Substitutions in an antibody against a Ralstonia LuxR-type protein

The target is an HTH luxR-type domain-containing protein from Ralstonia: MLAERSPLAQLQERLAPHESRVLHLLLTEAAEKQIAEQLGLAISTTHSYITNVYRKFGVRGRAGLMSLWLKEMQNR

The starting antibody Fv, numbered sequentially along each chain, is: VH: QVQLQQSGAELVKPGASVKISCKASGYTFTNYDMNWVKQRPGKGLEWIGQIIPLTGTTNYNGKFKGKATLTADKSSSTAYMQFSSLTSEDSAVYFCARDIPLPLDERTYWGQGTTLTVSS VL: DIQMTQTTSSLSASLGDRVSISCRASQDVGNFLNWYQQKPDGTVKLLIHYTNKLQSGVPSRFSGSGFGTDYSLTITNLEQEDIATYFCQQDKSYPMTFGAGTKLEIK

All structures and binding effects described here are computed predictions, not laboratory measurements.

What happens when heavy-chain N59D is paired with light-chain Y94K? In the starting design, our first reference, Asn59 grazes target Glu13, and Tyr94 rests against target Ala16 and Pro17.

Prediction: The variant comes out far behind, with no reliable pose. Aspartate may repel Glu13 and lysine may lose the ring's packing, but their effects cannot be separated here.

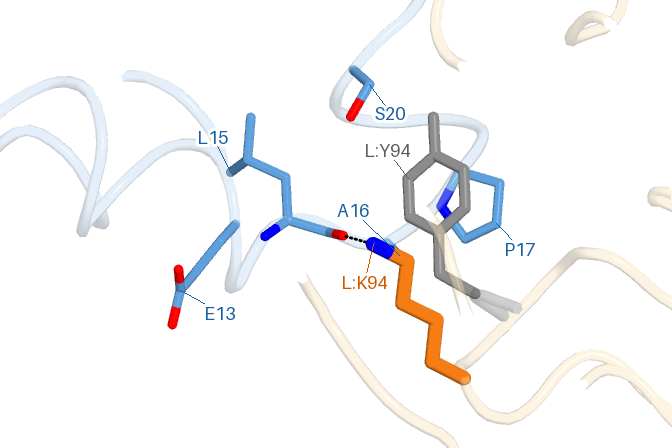
Light-chain Y94K near target Glu13, Ala16 and Pro17, with the old side chain gray, the new one orange and target residues blue. These views use one predicted model apiece and draw its polar contacts as dashes; a bond that most other predictions lack is treated as absent in the text.

How does heavy-chain P103Y fare? Pro103, in the third heavy-chain binding loop, just reaches target Gln38.

Prediction: It is expected to hurt. The complex cannot be placed with confidence, so a poor fit for the bulky ring is only a guess.

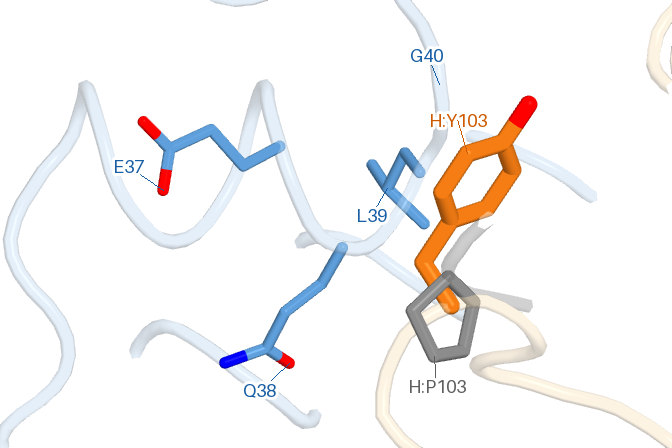
Heavy-chain P103Y beside target Glu37, Gln38 and Leu39.

What does light-chain Y94I do? It puts a branched aliphatic side chain where tyrosine lies against target Ala16 and Pro17.

Prediction: Predicted binding is reduced, and the pose is uncertain. Aromatic rings often stack well on proline, so hydrophobicity alone may not be enough.

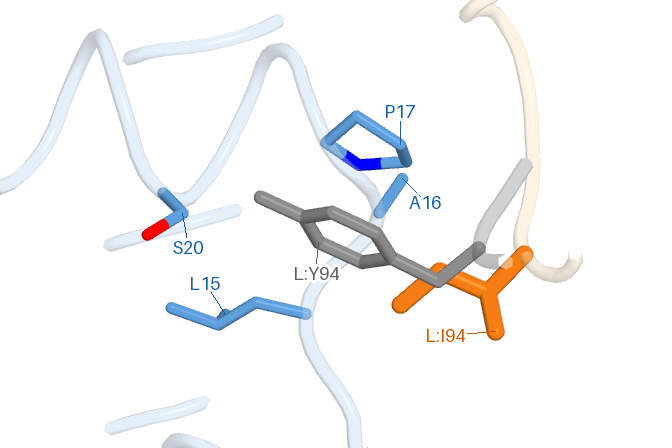
Light-chain Y94I near target Ala16 and Pro17.

What about light-chain S93P, next door? Ser93 makes only glancing contact with target Pro17.

Prediction: This is predicted to be very damaging, and no dependable pose emerges. Proline restricts the backbone and might distort the loop carrying light-chain Asp91 and Tyr94.

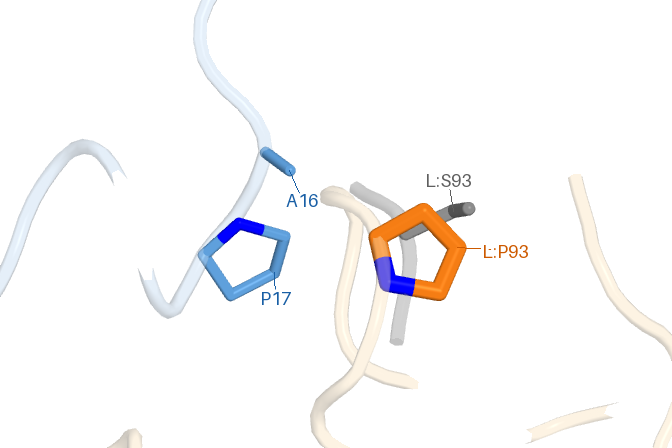
Light-chain S93P, laid onto the reference pose, with target Ala16 and Pro17.

How does heavy-chain N59L compare with the reference? It replaces the amide that brushes target Glu13 with a hydrocarbon.

Prediction: The variant falls behind, without a trustworthy pose. Leucine plausibly makes a poor neighbour for a charged carboxylate.

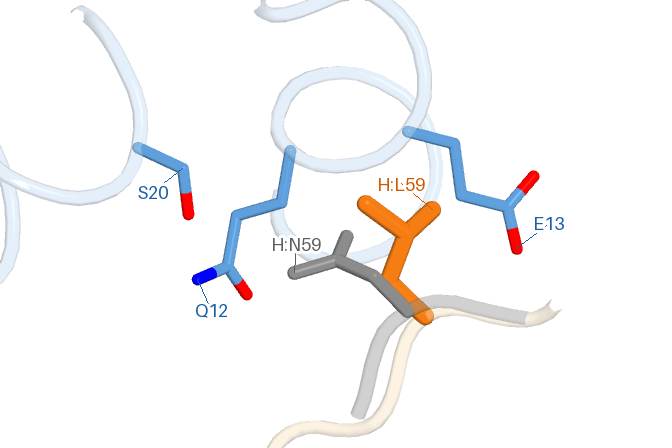
Heavy-chain N59L, laid onto the reference pose, with target Gln12, Glu13 and Ser20.

What follows from light-chain Y94Q? A flexible amide replaces the ring covering target Ala16 and Pro17.

Prediction: Predicted binding is greatly reduced, and the new contacts are unresolved. As with isoleucine, the likely problem is the missing flat aromatic surface.

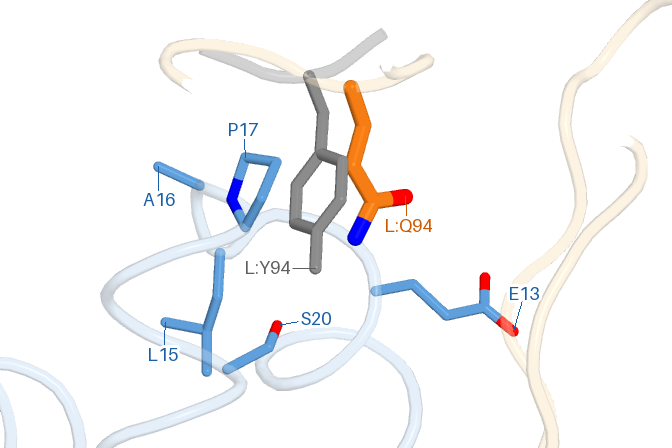
Light-chain Y94Q near target Glu13, Ala16 and Pro17.

What is the effect of light-chain D91R? Asp91 lies against target Arg21 and forms a salt bridge with it.

Prediction: It is expected to hurt badly. No convincing pose is found, but reversing the charge probably turns attraction into repulsion.

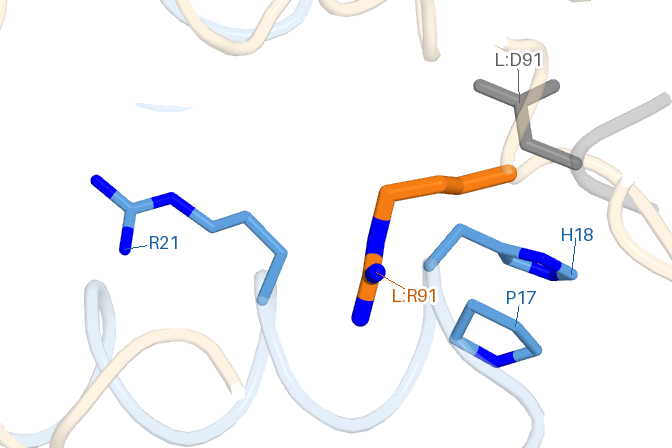
Light-chain D91R with target Pro17, His18 and Arg21.

And light-chain D91I? Here the aspartate paired with target Arg21 gives way to an uncharged side chain.

Prediction: This variant also lands far behind, its pose unclear. That suggests the carboxylate itself matters, beyond simply avoiding a positive charge.

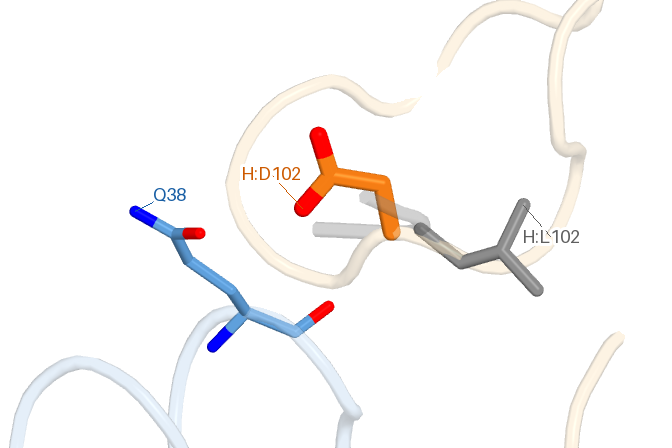
Light-chain D91I with target Pro17, His18 and Arg21.

Does heavy-chain L102D help or hurt? Leu102, in the third binding loop, skims target Gln38.

Prediction: The substitution is predicted to be highly damaging and leaves no reliable pose. So faint a contact does not explain this, though partly burying a charge could be costly.

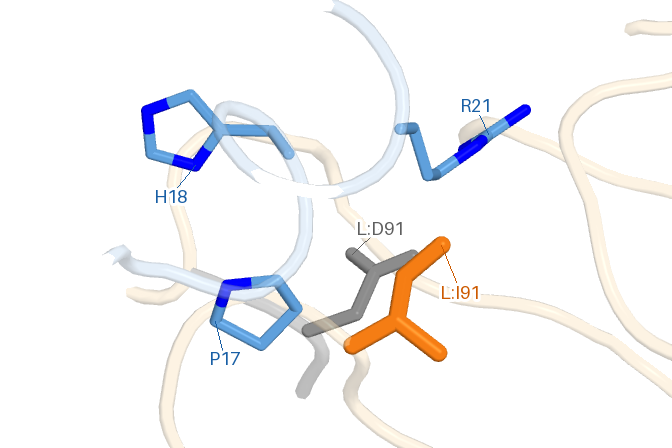
Heavy-chain L102D, laid onto the reference pose, beside target Gln38.

What does heavy-chain N59H do? An imidazole ring replaces the amide that just reaches target Glu13.

Prediction: Predicted binding is greatly improved, and this variant becomes the reference. His59 now sits against Glu13. Its ring probably offers more surface than asparagine while, unlike leucine, staying polar enough for a carboxylate.

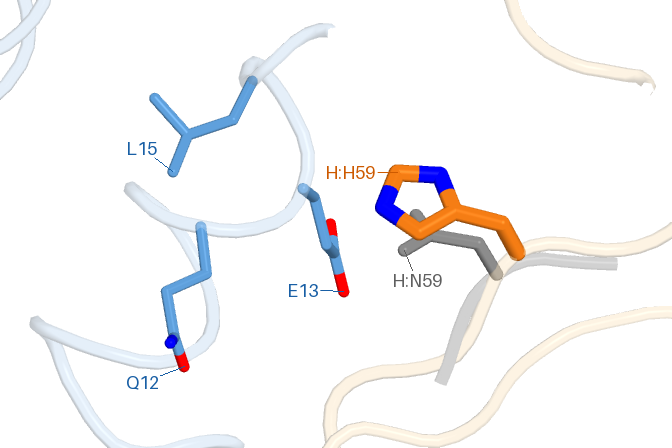
Heavy-chain N59H, with the earlier binder laid onto the new pose, near target Gln12, Glu13 and Leu15.

How does heavy-chain T57A fare? Thr57, in the second binding loop, touches target Ala9, Gln12 and Glu13, and hydrogen bonds to Gln12 and the Ala9 backbone.

Prediction: It comes out ahead and joins N59H in the reference. Ala57 gives up those hydrogen bonds but still meets Ala9 and Glu13. Heavy-chain Thr55 trades packing against Gln12 for contact and a backbone hydrogen bond with target Ser6. Heavy-chain Leu54 reaches target His24, while heavy-chain Leu102 leaves target Leu39. The smaller side chain may let the loop settle closer.

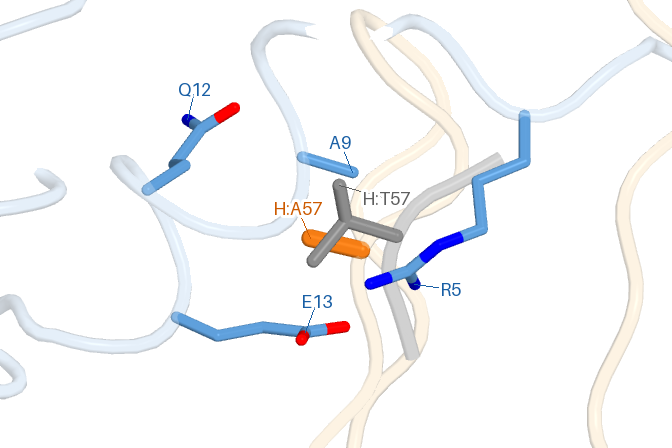
Heavy-chain T57A near target Ala9, Gln12 and Glu13.

What about heavy-chain T55N? Thr55 nestles among target Ser6, Leu8 and Ala9, hydrogen bonding to the Ser6 backbone and target Gln12.

Prediction: The variant trails far behind. Asn55 keeps the Ala9 contact and Gln12 bond but loses Ser6 and Leu8, and heavy-chain Leu54 leaves target His24. Threonine's compact, branched shape seems to fit this spot better.

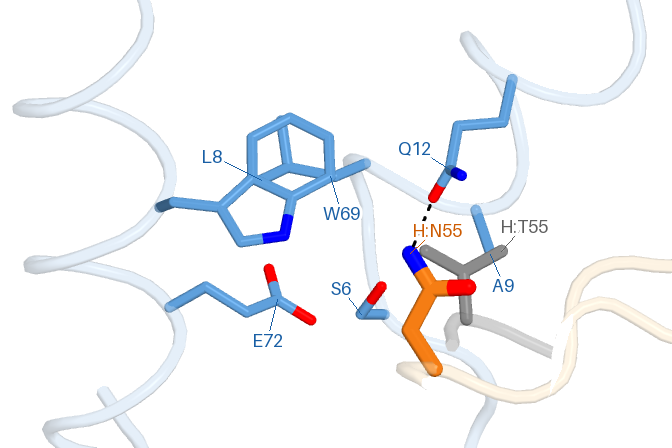
Heavy-chain T55N among target Ser6, Leu8, Ala9 and Gln12.

What happens with heavy-chain D33H? Asp33, in the first binding loop, lies against target His24 and hydrogen bonds to it and target Ser20.

Prediction: Predicted binding is reduced. His33 touches both but bonds only to His24, which loses contact with heavy-chain Leu54. New light-chain contacts with target Gly40 and Leu41 apparently cannot make up for the carboxylate, a compact hydrogen bond acceptor.

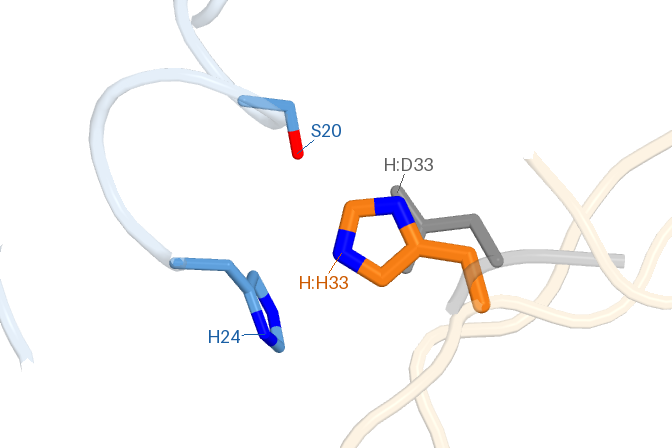
Heavy-chain D33H with target Ser20 and His24.

How do heavy-chain I52E and P103V fare together? Ile52 rests on target Gln12, and Pro103 now rests on target Gln38.

Prediction: The pair is expected to hurt considerably. The pose shifts: Glu52 still meets Gln12, Val103 only grazes Gln38, and heavy-chain Leu54 loses target His24. Either the added charge or the loss of proline could be responsible.

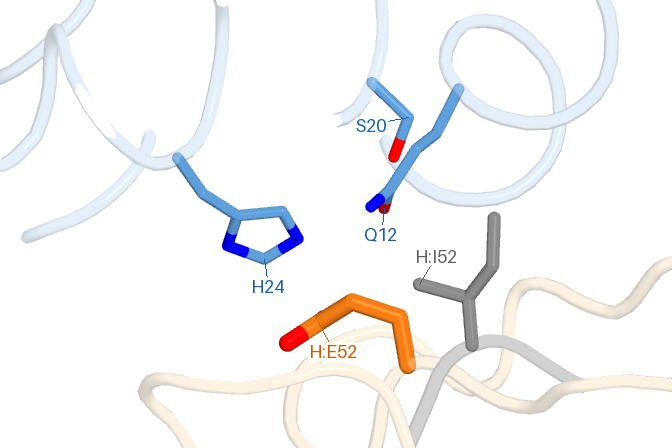
Heavy-chain I52E near target Gln12, Ser20 and His24.

What does light-chain H49L do? His49 is a framework residue in faint contact with target Leu39.

Prediction: It is predicted to be severely damaging. Leu49 has no consistent target contact, neighbouring Tyr50 gains contacts with target Arg21 and Leu39, and heavy-chain Leu54 loses target His24. These rearrangements do not clearly explain so large an effect.

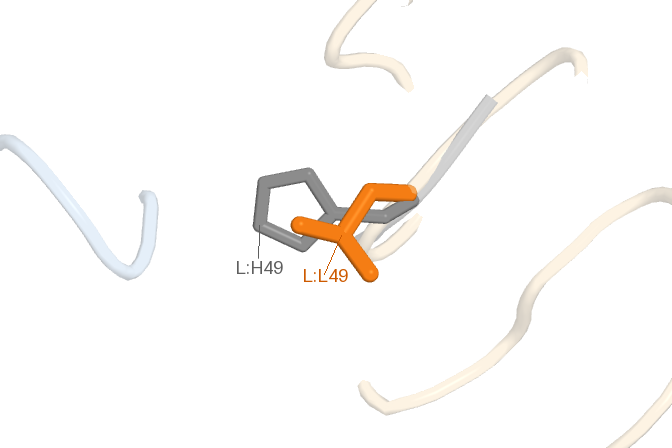
Light-chain H49L, with the earlier binder laid onto the new pose and no target residue close enough to draw.

What comes of combining heavy-chain P103K with light-chain F32S? Pro103 contacts target Gln38, while Phe32 lies against target His18 and Tyr49.

Prediction: The pair is predicted to be advantageous, and both enter the reference. The new residues only brush those partners, but light-chain Tyr50 and Asp91 now meet His18, and heavy-chain Leu104 reaches target Glu37. Removing the ring may make room around His18, and lysine may suit the acidic Glu37 nearby, but neither substitution can be credited alone.

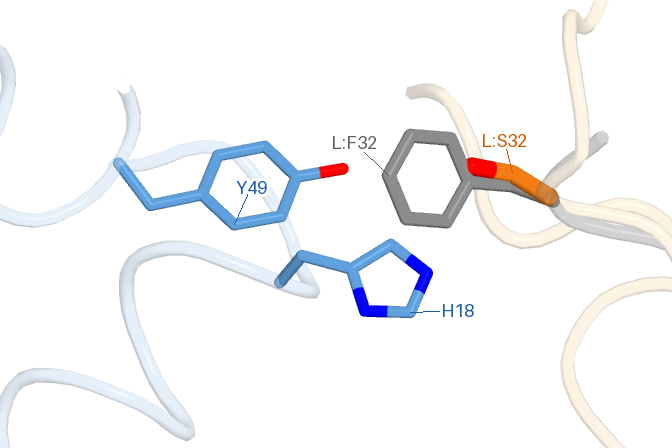
Light-chain F32S beside target His18 and Tyr49.

How does heavy-chain H59S compare? It puts a small hydroxyl side chain where histidine sits against target Glu13.

Prediction: The variant comes out behind. Ser59 makes no lasting target contact, and heavy-chain Ala57 loses a contact it has in the reference with target Gln12. Serine is polar but probably too short.

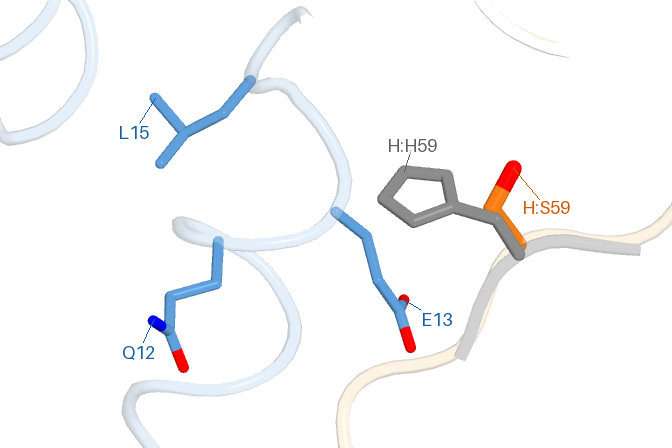
Heavy-chain H59S near target Gln12, Glu13 and Leu15.

Does heavy-chain A57V help or hurt? Ala57 touches target Ala9, Gln12 and Glu13.

Prediction: It is expected to hurt. Val57 keeps Ala9 and Glu13, but heavy-chain Thr55 loses target Ser6 and heavy-chain Leu54 loses target His24, undoing the gains seen with alanine. Valine is branched like threonine, so both may hold the loop away.

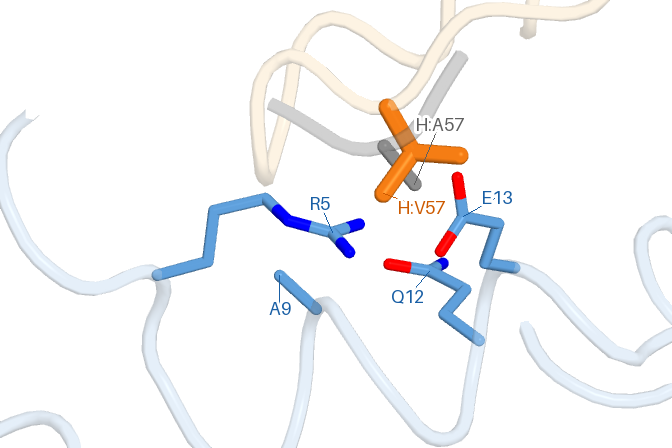
Heavy-chain A57V near target Ala9, Gln12 and Glu13.

The best design carries heavy-chain T57A, N59H and P103K with light-chain F32S. It comes out far ahead of the start in the prediction, with a confidently modelled interface.

Its sequence is: VH: QVQLQQSGAELVKPGASVKISCKASGYTFTNYDMNWVKQRPGKGLEWIGQIIPLTGATHYNGKFKGKATLTADKSSSTAYMQFSSLTSEDSAVYFCARDIPLKLDERTYWGQGTTLTVSS VL: DIQMTQTTSSLSASLGDRVSISCRASQDVGNSLNWYQQKPDGTVKLLIHYTNKLQSGVPSRFSGSGFGTDYSLTITNLEQEDIATYFCQQDKSYPMTFGAGTKLEIK

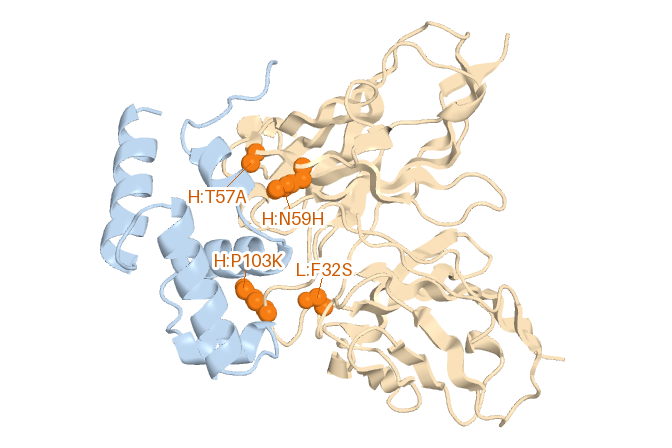
The final complex, with the target pale blue, the binder pale orange and side chains that differ from the start as orange spheres.

Against this target, the predictions favor aspartate at light-chain 91, which joins heavy-chain Asp99 in pairing with target Arg21, and at heavy-chain 33, which bonds to target Ser20 and His24. They also favor an aromatic ring at light-chain 94, over target Ala16 and Pro17. Along the target stretch from Ser6 to Glu13, the preferred heavy-chain residues are threonine at 55, a small alanine at 57 and a polar histidine ring at 59. Heavy-chain Lys103 and light-chain Ser32 are supported only as a pair.

The predictions disfavor removing the aspartate at light-chain 91 or heavy-chain 33, branching at heavy-chain 57, and leucine or serine at heavy-chain 59. They also argue against heavy-chain Asp102 or Tyr103 and light-chain Pro93 or Leu49, so even a position that only grazes the target may not be free to change.